Design review of a minibinder against a Streptomyces predicted transport protein

An arginine on a short loop between two strands is the landmark of this site, lying within reach of two binder helices. The target is a predicted transport protein from Streptomyces, or possibly one domain of it, and the binder is a helical miniprotein of 75 residues. Every structure and outcome here reflects a computed view of the interface, not a laboratory measurement.

Target sequence: MRLRHRSRSSESAEHLKELYADLDELLLSHRDVLKEPQLHYVAYRRIMNVATVRVQPRNRLLVVNLRLDPETVELREGFSRDMRGLGALGIRHGVEVRIGSREDLEQAADLIQRSVEAA

Starting binder: SKEEYEELVEEIRELIAEAKATGDDDVKLEIDNKLDELLDVIMEAEEEDKEEWERVFLELYKEYAGEEFKEIAQN

Modelled complex:
Amino acid sequence: MRLRHRSRSSESAEHLKELYADLDELLLSHRDVLKEPQLHYVAYRRIMNVATVRVQPRNRLLVVNLRLDPETVELREGFSRDMRGLGALGIRHGVEVRIGSREDLEQAADLIQRSVEAA
Amino acid sequence: SKEEYEELVEEIRELIAEAKATGDDDVKLEIDNKLDELLDVIMEAEEEDKEEWERVFLELYKEYAGEEFKEIAQN
């Protein structure tokens, strides 16, 4: 049997499930952070949203919006970018972070902590 | 611009229809990328348009990735 499109779709979903479980655990490890699933993303909040999570399944990415001032973050092409507020994505002024690997998640951990602490 | 927005939305709808008809993973990857581009266009939109354009983005995203999102994020 050739490993083609069918294998790749199944592997992509499994990869993202594992990565999401790690991200969810990291976010919920912070004090007073609550998870609020929405129709198209998951919100994590204290008084206000500190993170919202969606997926890009074919790029094999979790896409996370964090409530951070982009001017205070060293933005890195391919990993993080300045993201003007989009009310429908739950955070109006922030930084978008792309997480496709455990290494990316580890690099995002400090940014996540900053967003939580500012809330 | 409004012209950029309208062209991009139409292109994304066509790509979604093609992905449903063929199951082509390269088409699906292009949808991922075009949805990112749509967000860039929406961020530069006039304030009076942003709410509607964001709603359209969410509907396209749901149509394209809603089942995978639920599978990934709900268990």
């Amino acid at each position: 049997m050739r490993l083609r499109h069918r294998s790749r779709s199944s592997e992509s979903a499994e990869h993202l499930k594992e990565l999401y479980a790690d991200l969810d655990e990291l976010l919920l490890s912070h004090r007073d952070v609550l998870k609020e699933p929405q129709l198209h993303y998951v919100a994590y909040r204290r008084i206000m949203n500190v993170a919202t999570v969606r997926v890009q399944p074919r790029n094999r990415l979790l896409v996370v919006n964090l409530r951070l001032d982009p001017e205070t973050v060293e933005l890195r092409e391919g990993f993080s970018r300045d993201m003007r507020g989009l009310g429908a994505l739950g955070i109006r002024h922030g930084v978008e972070v792309r997480i496709g690997s455990r290494e990316d998640l580890e690099q995002a951990a400090d940014l996540i902590q900053r967003s939580v602490e500012a809330a | 611009s409004k012209e950029e927005y309208e062209e991009l939305v139409e292109e994304i709808r066509e790509l979604i229809a093609e992905a449903k008809a063929t199951g082509d993973d390269d088409v699906k990857l292009e949808i991922d990328n075009k949805l990112d581009e749509l967000l860039d266009v929406i961020m530069e939109a006039e304030e009076e348009d942003k709410e509607e354009w964001e709603r359209v983005f969410l509907e396209l995203y749901k149509e394209y990735a809603g089942e995978e999102f639920k599978e990934i994020a709900q268990n």

That arginine is target Arg58. The binder's second helix runs from its loop, past target Arg81 and Arg98, to the loop carrying target Leu86. The third helix returns past target His40 and Val55 to a target helix bearing Leu16, Lys17 and Tyr20. Each step makes one change to the best design so far, and only improvements are carried forward.

1. Asp32Ser shortens a second-helix residue that rests against target Gln56 and Arg58 and hydrogen bonds to the backbone of Arg58 and Asn59. The variant is predicted to be a weaker binder than the starting design, so aspartate stays. Serine hydrogen bonds to target Gln56 and Asn59 but gives up the packing and the backbone bonds. It is probably too short to hold the loop in the same way, and new contacts elsewhere do not compensate.

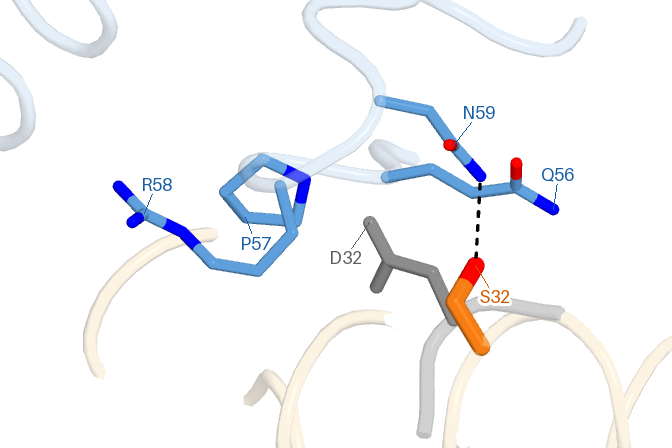
Asp32Ser beside target Gln56, Pro57, Arg58 and Asn59, with the old side chain in gray, the new one in orange and target residues in blue. These views use one predicted model apiece and draw its polar contacts as dashes; a bond that most other predictions lack is treated as absent in the text.

2. Ala73Gly removes a methyl group that touches target Tyr20 from the end of the third helix. The model reports severely impaired binding, and the change is dropped. The variant cannot be placed on the target with confidence, so there are no new contacts to read. Glycine may both remove a useful nonpolar contact and loosen the end of the helix.

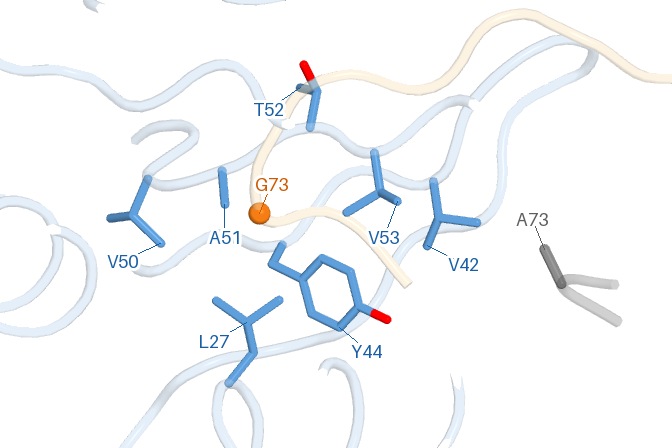
Ala73Gly, laid onto the earlier design's pose, near target Val42, Tyr44, Thr52 and Val53.

3. Met43Lys puts a charge on a second-helix position that lies against target Met83 and Leu86. The binder bearing it is expected to engage the target more tightly than the starting design does, and Lys43 is carried forward. Lysine keeps the Leu86 contact and adds a hydrogen bond to the backbone of target Asp82, which suggests that a nonpolar stem with a polar tip suits this spot. Binder Phe57 and Lys62 also gain packing contacts, while binder Glu71 loses its salt bridge to target Lys17.

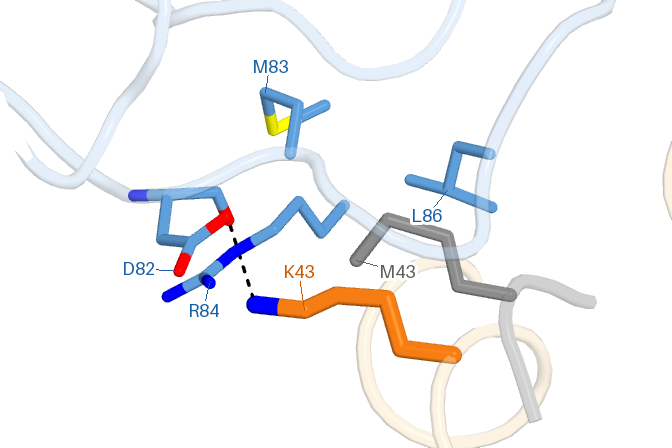
Met43Lys with target Asp82, Met83, Arg84 and Leu86.

4. Asp40Tyr replaces a second-helix acid that forms a salt bridge with target Arg81. Relative to the best design so far, it is predicted to bind about the same, and it is not kept. Tyrosine lies against Arg81 and hydrogen bonds to it, plausibly standing in for the charge pair. Nearby, binder Lys43 trades its backbone bond for contact with target Met83 and Arg84.

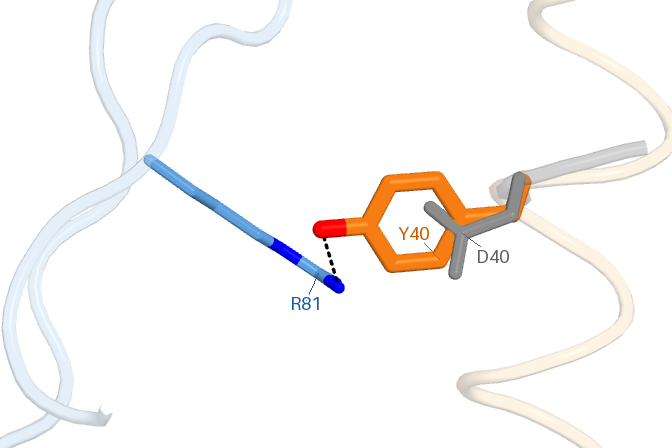
Asp40Tyr next to target Arg81.

5. Asp32Glu adds a methylene to the aspartate, which at this stage touches target Gln56 and bonds to the backbone of Arg58 and Asn59. With the best design so far as the baseline, the change greatly raises predicted affinity, and Glu32 joins Lys43. Glutamate keeps the backbone bonds, adds a hydrogen bond to target Asn59 and lies along Gln56, Pro57 and Arg58. Taken with the serine result, this suggests that the loop favors a carboxylate with enough reach to settle into it.

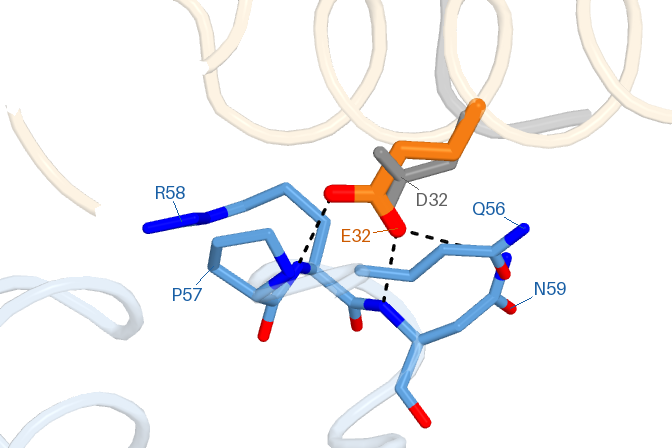
Asp32Glu with target Gln56, Pro57, Arg58 and Asn59.

6. Phe69Gln swaps an amide for a third-helix ring that contacts target Leu39, His40, Tyr41, Val42 and Val55. When it goes into the binder, computed affinity roughly holds, and phenylalanine remains. Glutamine hydrogen bonds to the backbone of target Val53 and Val55 and rests on Arg54 and Val55. These bonds to the strand appear to offset the lost aromatic packing.

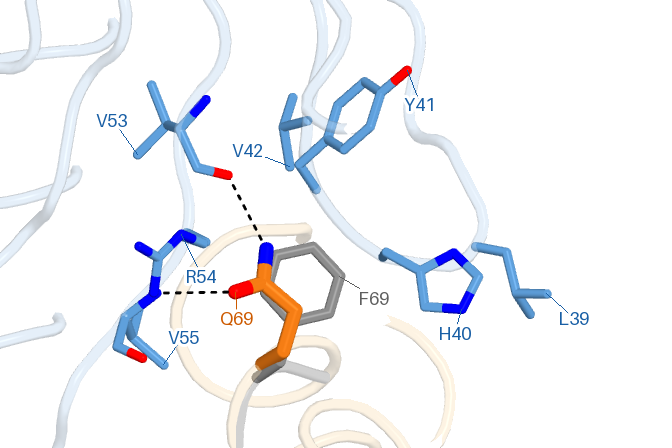
Phe69Gln among target Leu39 to Val42 and Val53 to Val55.

7. Asp36Tyr alters a second-helix acid that forms salt bridges with target Arg81 and Arg98 and a hydrogen bond with Gln56, while sitting close to the like charge of Glu96. This variant is modelled as a far weaker binder than the best design so far and is discarded. No reliable bound arrangement emerges. A bulky neutral ring probably cannot replace a compact carboxylate between the arginines, even though it removes the repulsion from target Glu96.

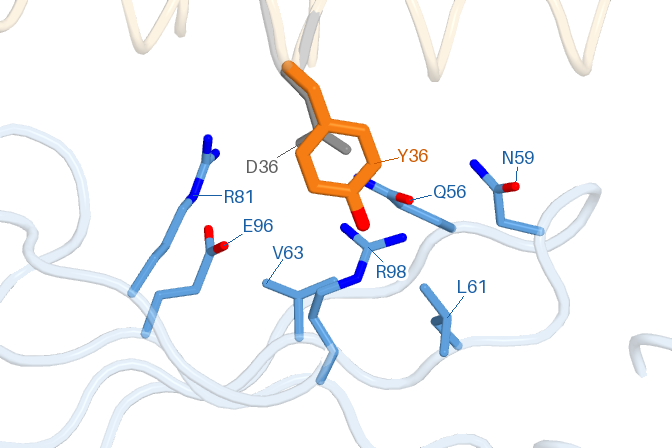
Asp36Tyr, laid onto the earlier design's pose, with target Gln56, Arg81, Glu96 and Arg98.

8. Glu68Phe replaces a third-helix residue that leans on target Pro57 and pairs with the charge of Arg58. The prediction is impaired binding, so glutamate stays. The ring keeps the Pro57 contact and also reaches target Ala13, Leu16 and Val55. The added nonpolar contact seems to be worth less than the salt bridge it costs.

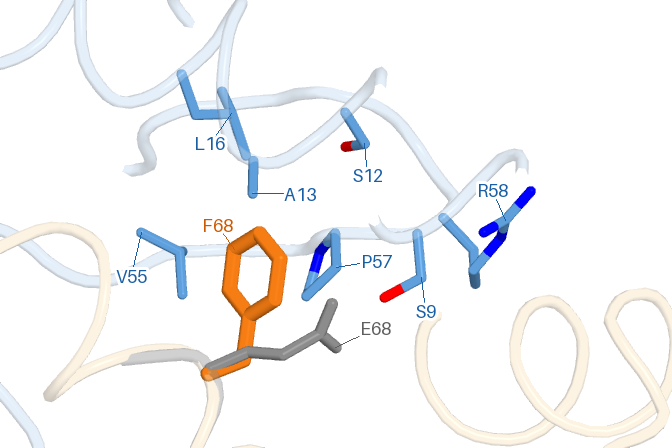
Glu68Phe near target Ala13, Leu16, Val55, Pro57 and Arg58.

9. Lys50Thr shortens a third-helix side chain that only grazes target Gly85. The binder bearing it is predicted to engage the target about as tightly as the best design so far, and the change is not adopted. Threonine makes no lasting target contact, while binder Leu39 gains contact with target Met83 and binder Lys43 loses it with Leu86. The position is probably too peripheral to matter much.

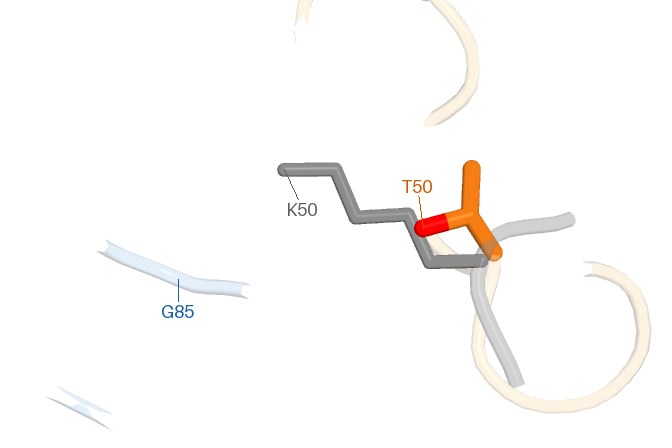
Lys50Thr near target Gly85.

10. Lys28Tyr changes a second-helix residue that lies against target Arg58. Relative to the best design so far, the variant is expected to bind worse, and lysine is retained. Tyrosine also lies against Arg58, but binder Asp25 no longer does. The ring may disturb the arrangement around the arginine, though the contacts offer only this small clue.

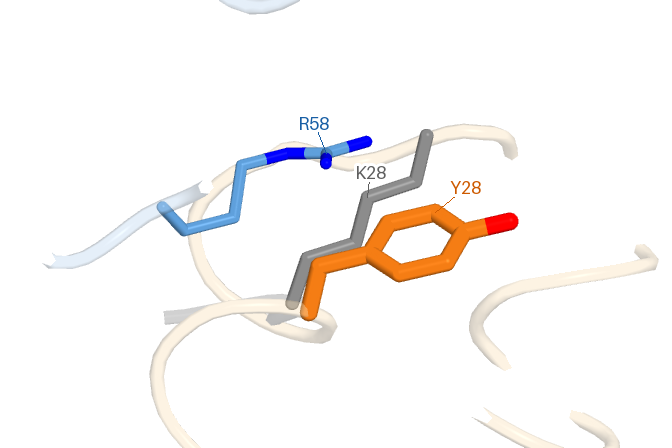
Lys28Tyr beside target Arg58.

11. Leu39Lys introduces a charge where the binder's second helix meets target Leu86. Against the best design so far, it sharply lowers modelled affinity and is set aside. The model finds no dependable placement for this variant. A likely reason is that lysine replaces a nonpolar contact with a positive charge in a region already lined by target Arg54 and Arg81.

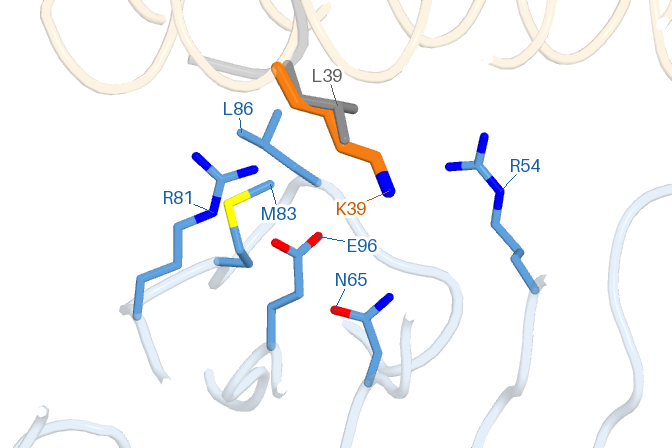
Leu39Lys, laid onto the earlier design's pose, with target Arg54, Arg81, Met83, Leu86 and Glu96.

12. Phe57Gln removes a third-helix ring that rests on target Leu89. With this change in the binder, predicted affinity stays about level, and phenylalanine is left in place. Glutamine just brushes target Arg54, and binder Leu58 loses contact with target Ala88. These particular nonpolar contacts appear to contribute little.

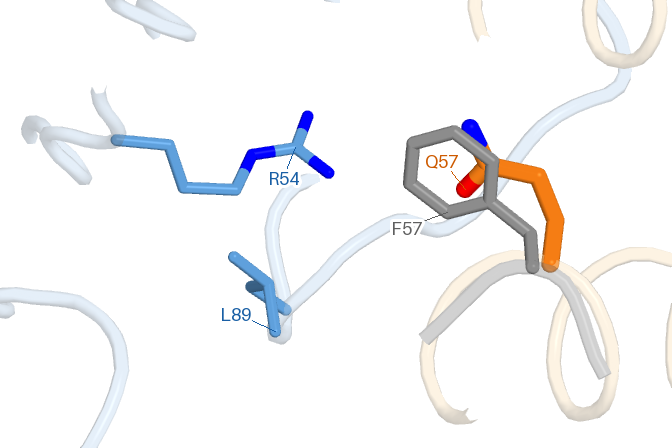
Phe57Gln with target Arg54 and Leu89.

13. Ile72Thr puts a smaller, more polar residue where the third helix meets target Ala13, Leu16 and Val55. The variant is computed to be a weaker binder than the best design so far and is not kept. Threonine still touches Leu16 and Val55 but no longer reaches Ala13. This hydrophobic patch probably prefers a larger side chain without a hydroxyl.

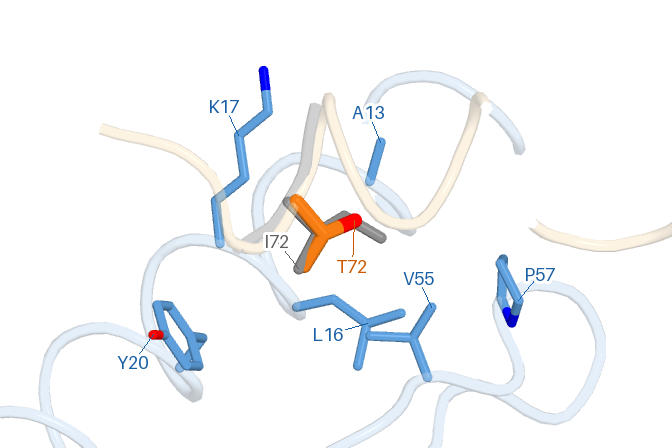
Ile72Thr near target Ala13, Leu16, Lys17, Tyr20 and Val55.

14. Asn75Gly strips the side chain from the binder's C-terminal residue, which has no persistent contact with the target. The model reports essentially unaltered binding, and asparagine stays. Glycine makes no stable contact either, as would be expected of a tail outside the interface.

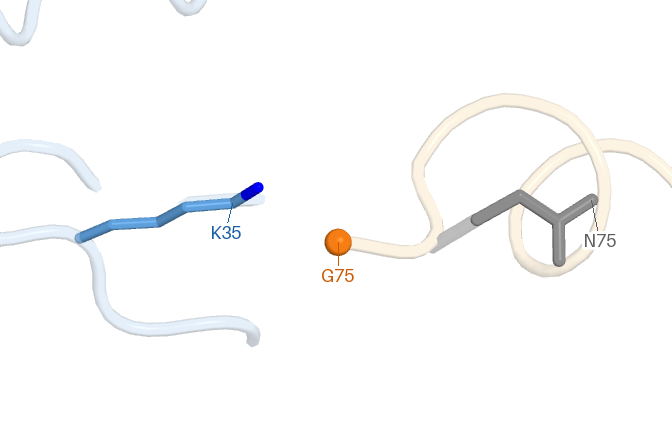
Asn75Gly, with the old binder laid onto the new pose, near target Lys35.

15. Ile72Glu places an acid where isoleucine contacts target Ala13, Leu16 and Val55. The binder bearing it is predicted to engage the target far less tightly than the best design so far, so isoleucine remains. Glutamate leaves the patch for a salt bridge with target Lys17, and binder Glu68 loses its packing against target Pro57. As with threonine, lost hydrophobic contact is the likely cause, and here the loss is more complete.

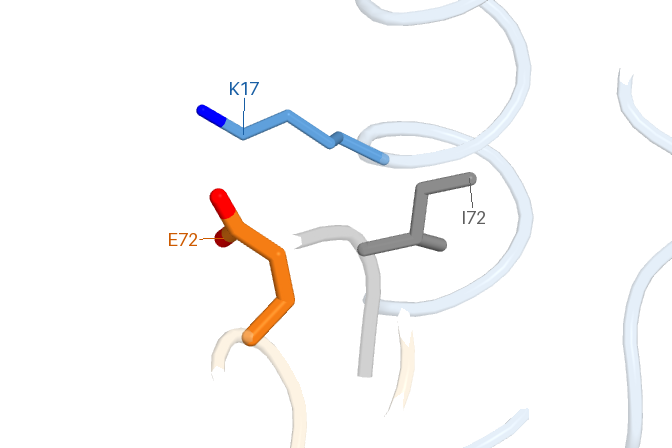
Ile72Glu, with the old binder laid onto the new pose, beside target Lys17.

16. Ala73Leu enlarges the small side chain that touches target Tyr20. Relative to the best design so far, it is predicted to bind better, and Leu73 is kept. Leucine retains Tyr20 and extends to target Val42, Val53, Arg54 and Val55, although binder Glu54, Tyr61 and Phe69 each give up some contact. Together with the glycine result, this points to a nonpolar hollow that alanine only partly fills.

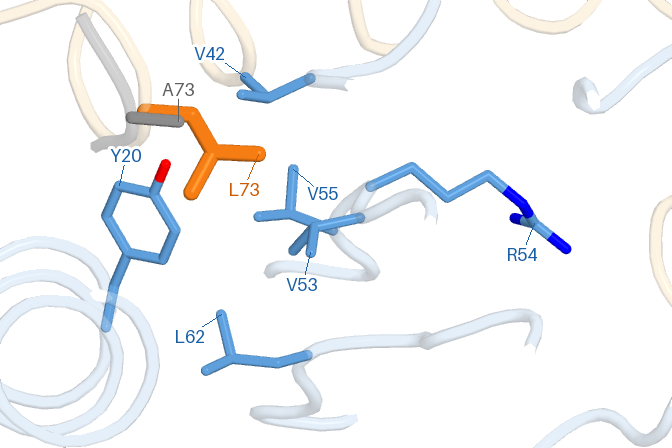
Ala73Leu among target Tyr20, Val42, Val53, Arg54, Val55 and Leu62.

The best design overall carries Asp32Glu, Met43Lys and Ala73Leu. It is predicted to bind far better than the starting design, and its interface is modelled with confidence.

Final binder: SKEEYEELVEEIRELIAEAKATGDDDVKLEIENKLDELLDVIKEAEEEDKEEWERVFLELYKEYAGEEFKEILQN

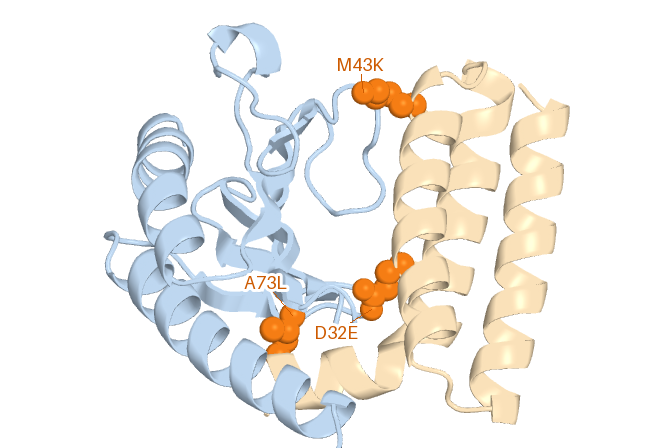
The whole final complex, with the target in pale blue, the binder in pale orange and the side chains changed by Asp32Glu, Met43Lys and Ala73Leu as orange spheres.

The predictions favor a binder that meets this target's arginines and neighboring backbone with well-placed acids. Binder position 32 does best with glutamate, reaching the backbone of target Arg58 and Asn59. Binder Asp36 bridges target Arg81 and Arg98, and binder Glu68 pairs with target Arg58. At binder position 43, lysine is preferred to methionine, apparently because it bonds to the backbone of target Asp82 while still touching Leu86.

They also favor aliphatic side chains at binder position 39 against target Leu86, at 72 against target Ala13, Leu16 and Val55, and at 73 between target Tyr20 and the nearby valines. Binder positions 40, 50, 57, 69 and 75 each tolerate the one alternative tried, with 40 and 69 making replacement contacts. The changes to avoid in the binder, on these predictions, are shortening 32 or 73, placing aromatic rings at 28, 36 or 68, putting a positive charge at 39, and making 72 polar or acidic, even when that offers a new salt bridge.